Reshaping a nanobody against a Paenibacillus DUF7662 protein

The target was a DUF7662 domain-containing protein from an unclassified Paenibacillus, and the sequence used may represent just one of its domains. The site lay toward the N-terminus, across two helical stretches and the loop and strand between them. The binder was a nanobody, numbered here sequentially along its chain rather than by an antibody scheme. All structures and binding outcomes below came from computational prediction, and none was measured.

Target sequence: MFKFENISRVLQLTDNNQATLKIEHLNELVKEIDPDGFPNSAYDKSWRTWWSNNKSSPKRQCHAWLSVGWQTDVSKSKQGEYITFIRE

Starting nanobody: EVQLVESGGGLVQPGGSLRLSCAASGYTSSISAMGWYRQAPGKGREFVAAIYRGPVTLYADSVKGRFTISRDNSKNTVYLQMNSLRAEDTAVYYCAADVNFRGTFDYWGQGTQVTVSS

Modelled complex:
Amino acid sequence: MFKFENISRVLQLTDNNQATLKIEHLNELVKEIDPDGFPNSAYDKSWRTWWSNNKSSPKRQCHAWLSVGWQTDVSKSKQGEYITFIRE
Amino acid sequence: EVQLVESGGGLVQPGGSLRLSCAASGYTSSISAMGWYRQAPGKGREFVAAIYRGPVTLYADSVKGRFTISRDNSKNTVYLQMNSLRAEDTAVYYCAADVNFRGTFDYWGQGTQVTVSS
């Protein structure tokens, strides 16, 4: 099962084109599948890269939100606190 | 399967508050998210708020900052606290449930009327 699958399911439940979600809350969803939750790079100074929409690997976390038509917008996000997701 | 019953609707003046409740019964252990939708006369049903397993919450932009969704510790009852109500909030409010992390609301209550009028 994809570690980040529950992020996809949350984003599918809204009609909004923008969703700002607390990272600690998203971490609880990830922990239902993998108890280790998010890696340190989701929180540390590399967080913009970690939350990016780069599809360089099929196992990257971005497939969780890209597969359901959403993208992250790190310019509307805050390190260690919240991530903003957008879609058209 | 899952049954949902809303309560707490009523008539309130602009600027007022209401608290809606949604009680779930049946196979409630399968519920992965609960949410609220509303439908005004002559309009389609629109998303209001949702609460996913854990504390993940989502809000429509039109209600953000005014409405709060929460869940009791038994996890079978969801609340919508509605503050600073406006005439535009007048609608039938429906509770909905997603089961087994499907990402779709397949179960719906019968609705409770909220009327915001002077």
């Amino acid at each position: 099962m994809f570690k980040f699958e529950n992020i996809s399911r949350v984003l599918q439940l809204t009609d909004n084109n923008q969703a700002t979600l607390k990272i600690e809350h998203l971490n609880e969803l990830v922990k239902e599948i993998d108890p280790d939750g998010f890696p340190n790079s989701a929180y540390d100074k590399s967080w913009r890269t970690w939350w990016s929409n780069n599809k360089s690997s099929p196992k990257r976390q971005c497939h969780a939100w890209l597969s359901v038509g959403w993208q992250t917008d790190v310019s509307k996000s805050k390190q260690g606190e919240y991530i903003t997701f957008i879609r058209e | 399967e899952v049954q949902l019953v809303e309560s707490g609707g009523g008539l309130v003046q602009p600027g007022g508050s209401l608290r809606l409740s949604c009680a779930a019964s049946g196979y409630t252990s399968s519920i992965s998210a609960m949410g609220w939708y509303r439908q005004a006369p002559g309009k389609g049903r629109e998303f209001v708020a949702a609460i996913y397993r854990g504390p993940v919450t989502l809000y429509a932009d039109s209600v953000k900052g005014r409405f709060t969704i929460s869940r009791d510790n038994s996890k079978n009852t969801v609340y919508l606290q509605m503050n600073s109500l406006r005439a535009e909030d007048t609608a039938v409010y429906y509770c909905a449930a997603d089961v087994n992390f499907r990402g779709t609301f397949d179960y719906w209550g019968q609705g409770t009327q909220v009327t915001v009028s002077s």

On the target, Val10, Leu13, Leu21 and Leu29 formed a hydrophobic patch, bordered by Asn6, Arg9, Gln12, His25, Glu28 and Glu32 and by the loop of Thr14, Asp15 and Asn16. The nanobody's CDR2 covered much of this patch, while CDR3 reached Asn6 and Leu13. In the framework, Tyr37 hydrogen-bonded to the backbone of target Leu13 and Phe47 lay along the loop. This design was the first lead, and each mutant was made from, and compared with, the current lead.

The first mutant had asparagine in place of Val56, a CDR2 residue that rested against the target's Val10, His25 and Leu29. It underperformed in silico, and no reliable pose emerged. Asparagine is close to valine in size, but its amide needs hydrogen-bonding partners, which a largely hydrophobic surface probably could not supply.

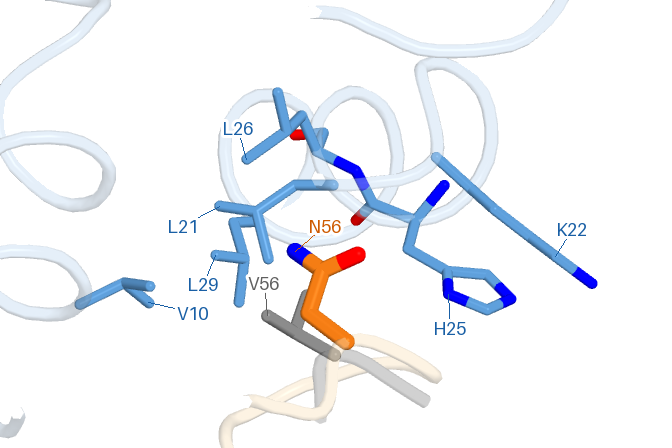
Asparagine in place of Val56, overlaid on the earlier pose near target Val10, His25 and Leu29, with the old side chain gray, the new one orange and target residues blue. These views use one predicted model apiece and draw its polar contacts as dashes; some don't hold up in repeat predictions, and the text doesn't count them.

In CDR3 came valine in place of Gly103, which only grazed the target's Arg9, Gln12 and Leu13. This mutant also underperformed in silico and could not be placed with confidence. Glycine takes little room and allows backbone angles that other residues resist, so valine may have crowded the helix or strained the loop.

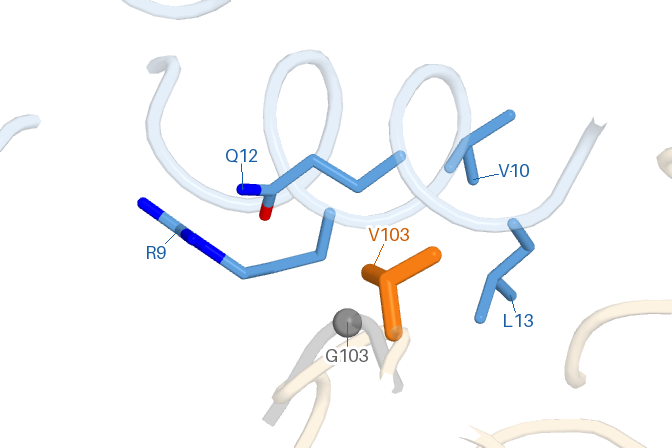
Valine in place of Gly103, overlaid on the earlier pose beside target Arg9, Gln12 and Leu13.

Next was proline in place of Val56, again at the contact with target Val10, His25 and Leu29. The current lead outperformed it in silico, and its pose was uncertain. Proline is nonpolar, but its ring restricts the backbone and removes the amide hydrogen. Together with the asparagine result, this suggested that the position depended on shape as well as hydrophobicity.

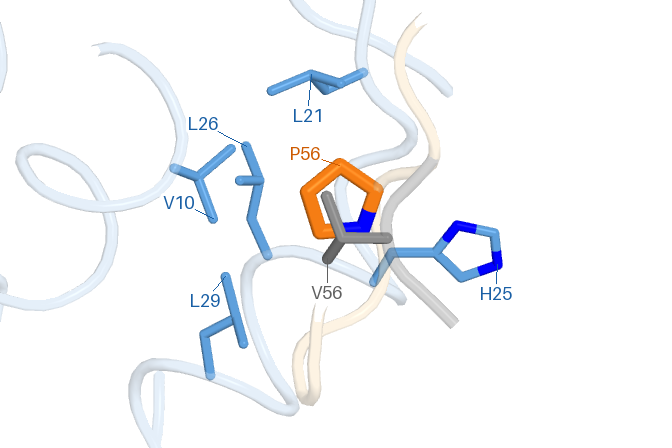
Proline in place of Val56, overlaid on the earlier pose near target Val10, Leu21, His25 and Leu29.

Another CDR2 mutant put methionine in place of Leu58, which touched the target's Val10, Thr14 and Leu21. The two designs performed about equally in silico, so leucine stayed. Methionine kept Val10 and Thr14 but lost Leu21. A flexible nonpolar chain of similar volume apparently did much the same job.

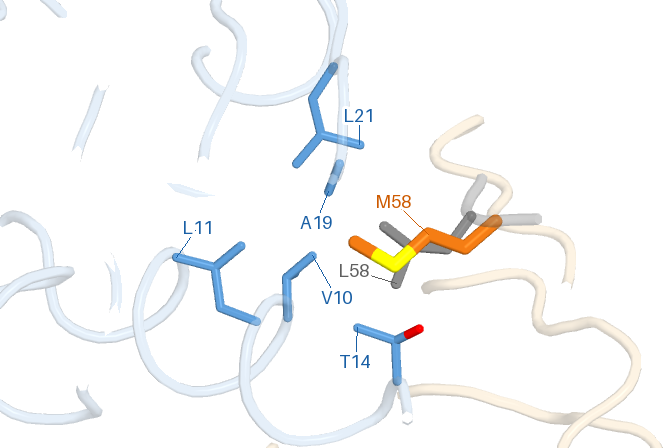
Methionine in place of Leu58, with target Val10, Thr14, Ala19 and Leu21.

Phenylalanine in place of Gly103 brought an aromatic ring to the spot that skimmed target Arg9, Gln12 and Leu13. It underperformed in silico, without a dependable pose. Such a ring can pack well against arginine or leucine, but as with valine, the loop may have had no room for it or needed glycine's flexibility.

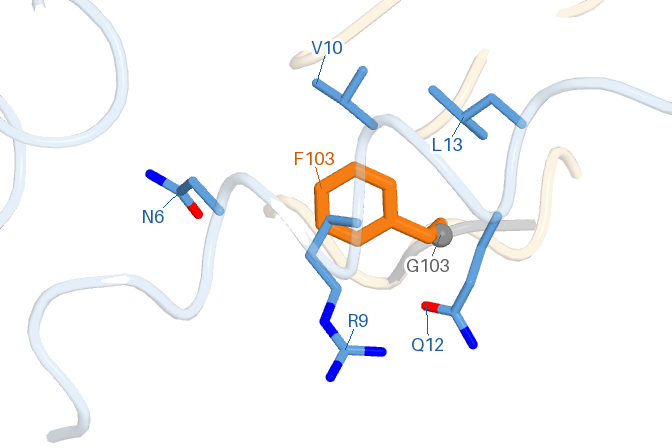
Phenylalanine in place of Gly103, overlaid on the earlier pose near target Arg9, Gln12 and Leu13.

One position back, glutamine in place of Arg102 altered a residue in only glancing contact with the target's Arg9 and Gln12. Performance in silico was essentially unchanged, and the change was not kept. Glutamine brushed the same residues just as lightly, suggesting that the positive charge mattered little at this edge.

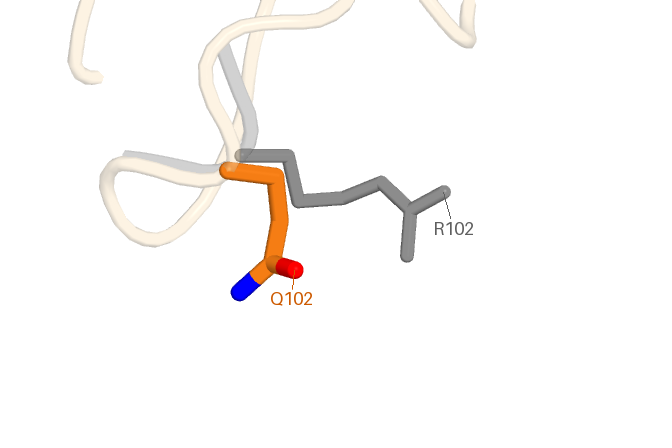
Glutamine in place of Arg102, with no target residue near enough to be drawn.

Then came tryptophan in place of Tyr59, a CDR2 residue whose backbone hydrogen-bonded to target Asn16. The mutant underperformed in silico and gave no trustworthy pose. The contacts did not explain this, since tryptophan offers the same backbone groups. The larger ring may have disturbed the nanobody's own packing.

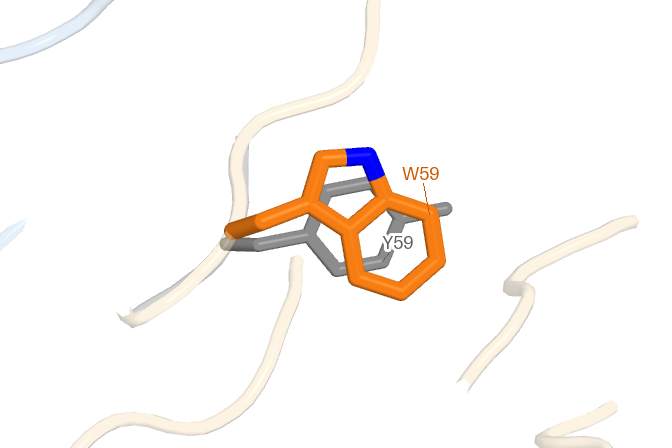
Tryptophan in place of Tyr59, with no target residue close enough to appear.

Two CDR2 changes were made together, methionine in place of Arg53 and isoleucine in place of Pro55. Arg53 formed a salt bridge with target Glu32, while Pro55 lay against His25 and Glu28 and hydrogen-bonded to His25 through its backbone. The pair outperformed the starting design in silico and became the current lead. Met53 still touched Glu32 and Ile55 still touched His25 and Glu28, and both now reached Leu29. Elsewhere, the binder's Val56 picked up target Leu21, and Phe101 moved from Asn6 to Arg9. Fuller nonpolar coverage of Leu29 plausibly outweighed the lost salt bridge and hydrogen bond, though neither change could be credited alone.

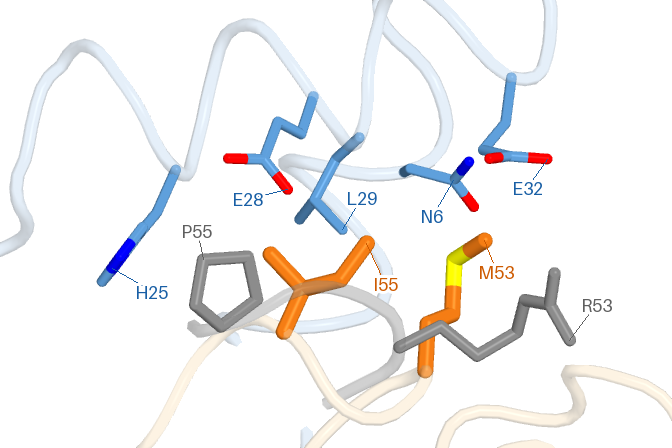
Methionine in place of Arg53 and isoleucine in place of Pro55, with target His25, Glu28, Leu29 and Glu32.

The next mutant combined tyrosine in place of Ile55 with valine in place of Thr104. Ile55 sat against target His25, Glu28 and Leu29, whereas Thr104 in CDR3 scarcely met Leu13. The combination underperformed in silico, and its placement was unreliable. Tyrosine may have been too bulky against the helix, or losing the threonine hydroxyl may have unsettled CDR3. The result could not distinguish the two.

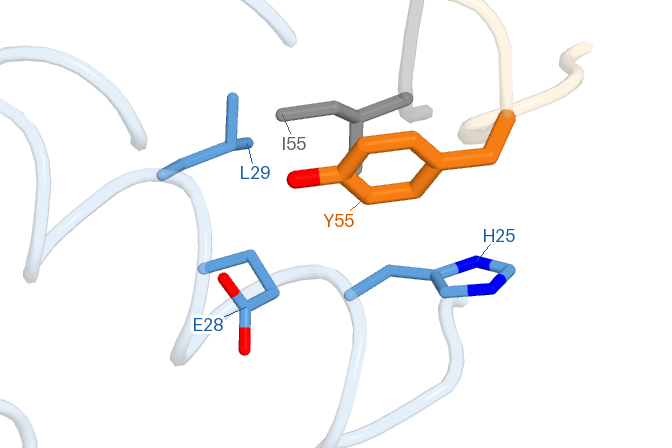
Tyrosine in place of Ile55, beside target His25, Glu28 and Leu29.

Asparagine in place of Tyr52 changed the middle of the interface. In the current lead, this CDR2 tyrosine hydrogen-bonded to target Asn6 and spread across Asn6, Arg9, Val10, Leu13 and Leu29. The mutant underperformed by a wide margin in silico, with no credible pose. A short amide probably could not cover the hydrophobic surface that the ring had spanned.

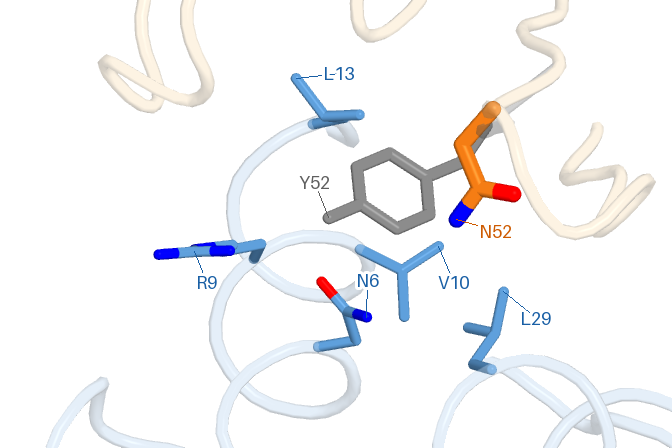
Asparagine in place of Tyr52, overlaid on the earlier pose among target Asn6, Arg9, Val10, Leu13 and Leu29.

Back in CDR3, histidine in place of Phe101 altered a ring that leaned on the target's Arg9. This mutant strongly outperformed the current lead in silico and replaced it. Histidine leaned on Arg9 too, so the contacts did not account for the size of the gain. A smaller, more polar ring may simply have suited this polar rim better.

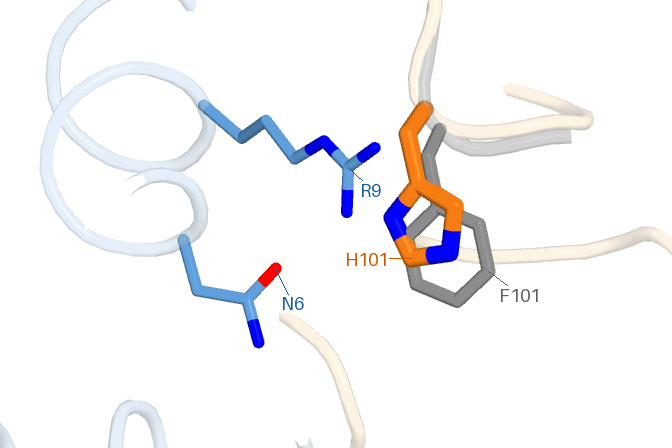
Histidine in place of Phe101, next to target Asn6 and Arg9.

Phenylalanine in place of Tyr52 removed the hydroxyl from the residue that hydrogen-bonded to target Asn6 and covered Arg9, Val10, Leu13 and Leu29. It ran about level with the current lead in silico, and tyrosine was retained. The hydrogen bond disappeared but the ring's packing survived. The binder's Ala33 met target Leu13 as Asp98 left it, and His101 gained a backbone hydrogen bond to Arg9. The ring therefore seemed more important than its hydroxyl.

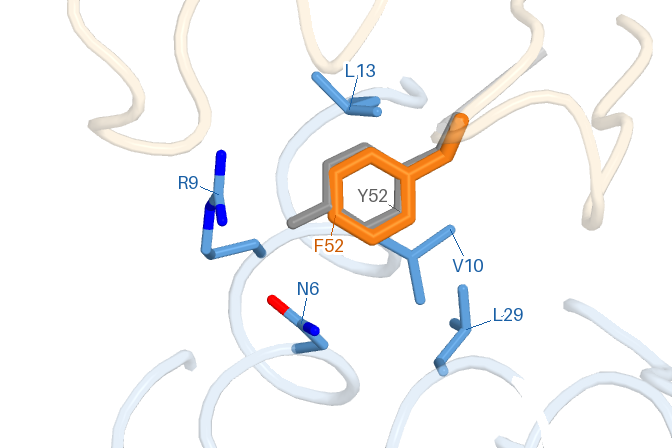
Phenylalanine in place of Tyr52, with target Asn6, Arg9, Val10, Leu13 and Leu29.

Asparagine in place of Gly103 followed, at a point where the glycine now lightly brushed target Gln12 and Leu13. It underperformed heavily in silico. Asn103 did pack against Arg9 and Gln12, but the binder's Asp98 lost its contact with Leu13. Branched, aromatic and polar replacements had now all fared worse, pointing to a need for glycine's small size or backbone freedom.

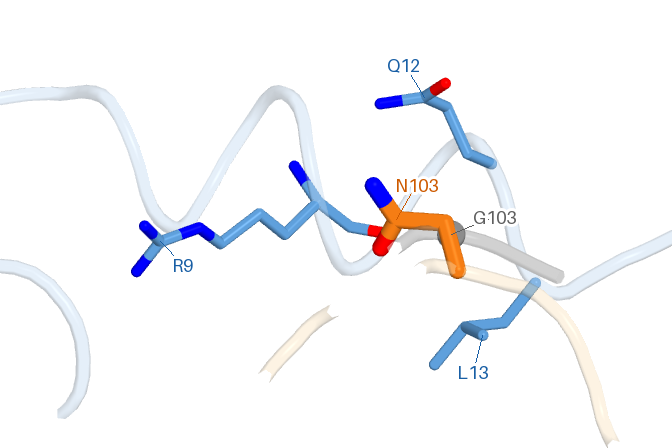
Asparagine in place of Gly103, beside target Arg9, Gln12 and Leu13.

Another pairing put asparagine in place of Ile55 and tryptophan in place of Leu58. Ile55 touched target His25, Glu28 and Leu29, and Leu58 by then rested on Leu13 and Thr14. In silico the mutant greatly underperformed, and no pose could be trusted. Asparagine may have weakened the nonpolar cover on Leu29, and tryptophan may have overfilled a space that accepted leucine or methionine. Either or both could have been responsible.

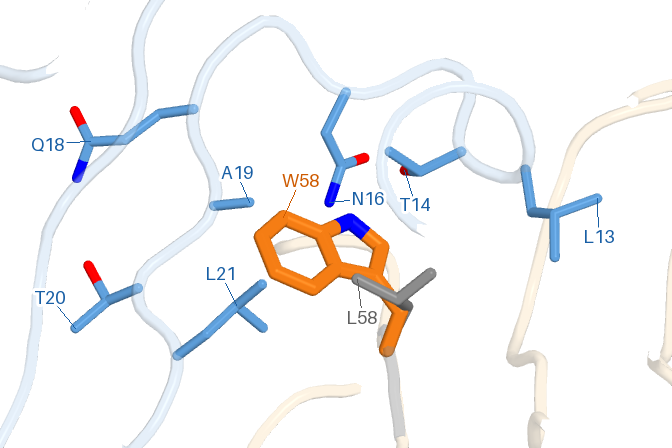
Tryptophan in place of Leu58, overlaid on the earlier pose near target Leu13, Thr14, Asn16 and Leu21.

Tyrosine in place of Phe105 added a hydroxyl to a CDR3 ring that lay against target Leu13. It outperformed the current lead in silico and was carried forward. Tyr105 kept that packing and also hydrogen-bonded to the backbone of Leu13. The binder's Phe47 regained a backbone hydrogen bond to Asp15 and Leu58 returned to Val10, while His101 came off Arg9. The likely benefit was that the hydroxyl found a polar partner without displacing the ring.

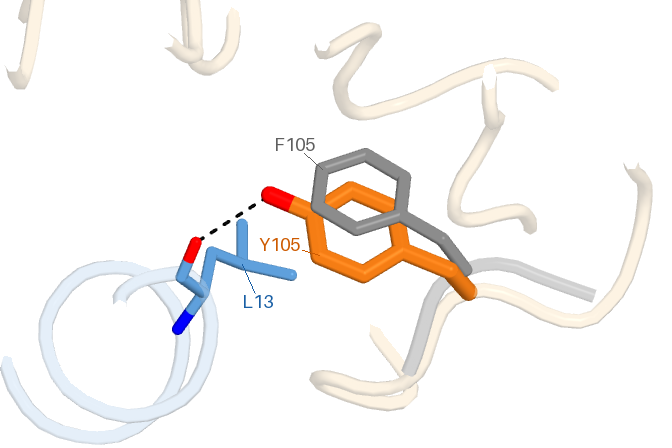
Tyrosine in place of Phe105, against target Leu13.

Two CDR2 side chains were then enlarged, with isoleucine in place of Ala50 and leucine in place of Val56. Ala50 hardly reached target Leu13, and Val56 sat on Val10, His25 and Leu29. The result was severe underperformance in silico. The nanobody shifted, leaving Ile50 against His25 and Leu56 against Val10, Leu13 and Leu29, while its Phe47 lost contact with Asp15 and Asn16. The combined bulk probably pushed the framework off the target loop, although the share of each change was unknown.

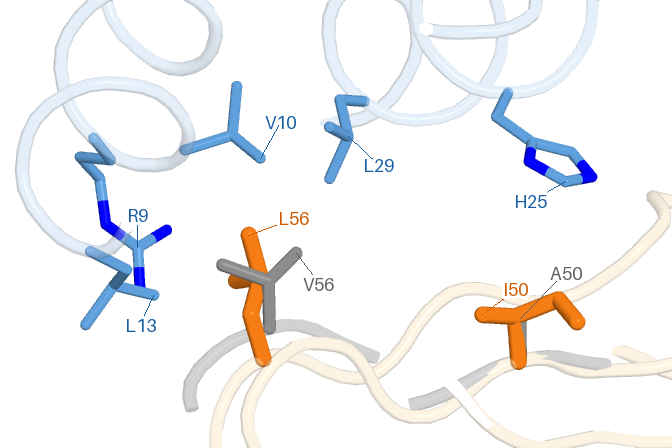
Isoleucine in place of Ala50 and leucine in place of Val56, with the old binder overlaid on the new pose near target Val10, Leu13, His25 and Leu29.

Histidine in place of Tyr52 put a different ring at the position spanning target Asn6, Arg9, Val10, Leu13 and Leu29. The current lead far outperformed it in silico. His52 held on to only Val10 and Leu29, and the binder's Ile55 and Leu58 lost Leu29 and Val10, respectively. Aromaticity alone was apparently insufficient, since histidine seemed too small and polar to cover the patch.

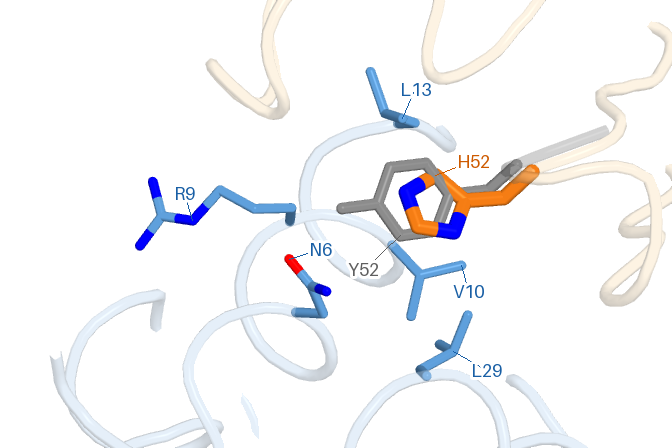
Histidine in place of Tyr52, with target Asn6, Arg9, Val10, Leu13 and Leu29.

Phenylalanine in place of Tyr52 was tried again, now alongside Tyr105, with the old residue still hydrogen-bonded to target Asn6 and lying across the patch. It roughly matched the current lead in silico and was not adopted. The ring's packing survived without the Asn6 bond. The binder's Ser32 hydrogen-bonded to Arg9, His101 touched Arg9 and Ala33 touched Leu13, while Asp98 left Leu13 and Phe47 lost its bond to Asp15. Once more the hydroxyl appeared dispensable.

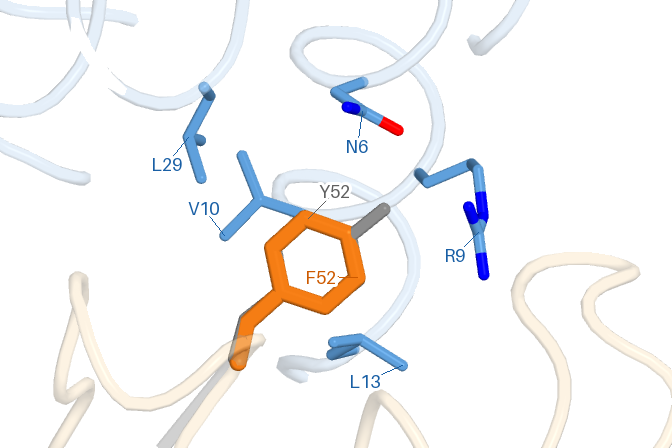
Phenylalanine in place of Tyr52 in the Tyr105 background, with target Asn6, Arg9, Val10, Leu13 and Leu29.

The best design overall carried methionine in place of Arg53, isoleucine in place of Pro55, histidine in place of Phe101 and tyrosine in place of Phe105. It far outperformed the starting nanobody in silico, and its interface was predicted with confidence.

Final nanobody: EVQLVESGGGLVQPGGSLRLSCAASGYTSSISAMGWYRQAPGKGREFVAAIYMGIVTLYADSVKGRFTISRDNSKNTVYLQMNSLRAEDTAVYYCAADVNHRGTYDYWGQGTQVTVSS

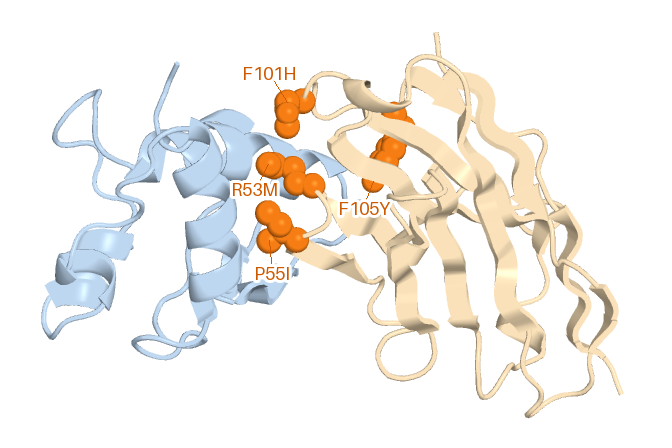
The final complex, with the target pale blue, the binder pale orange and the side chains that differ from the start shown as orange spheres.

For this target, the predictions favored close nonpolar coverage of Val10, Leu13 and Leu29. On the binder, that meant tyrosine or phenylalanine at 52, valine at 56, leucine or methionine at 58, and Met53 with Ile55 as a pair around Leu29. Phe47 and Tyr59 held the target's loop through backbone hydrogen bonds to Asp15 and Asn16, with Tyr37 against Asp15. In CDR3, the models preferred tyrosine at 105 to reach the Leu13 backbone, glycine at 103, and histidine over phenylalanine at 101, though the reason for that last preference remained unclear.

The predictions argued against smaller polar residues at 52, asparagine or proline at 56, tryptophan at 59, added side chains at 103, and enlarging 50 and 56 together. Tyrosine or asparagine at 55, tryptophan at 58 and valine at 104 were suspect too, but each was seen only alongside another change.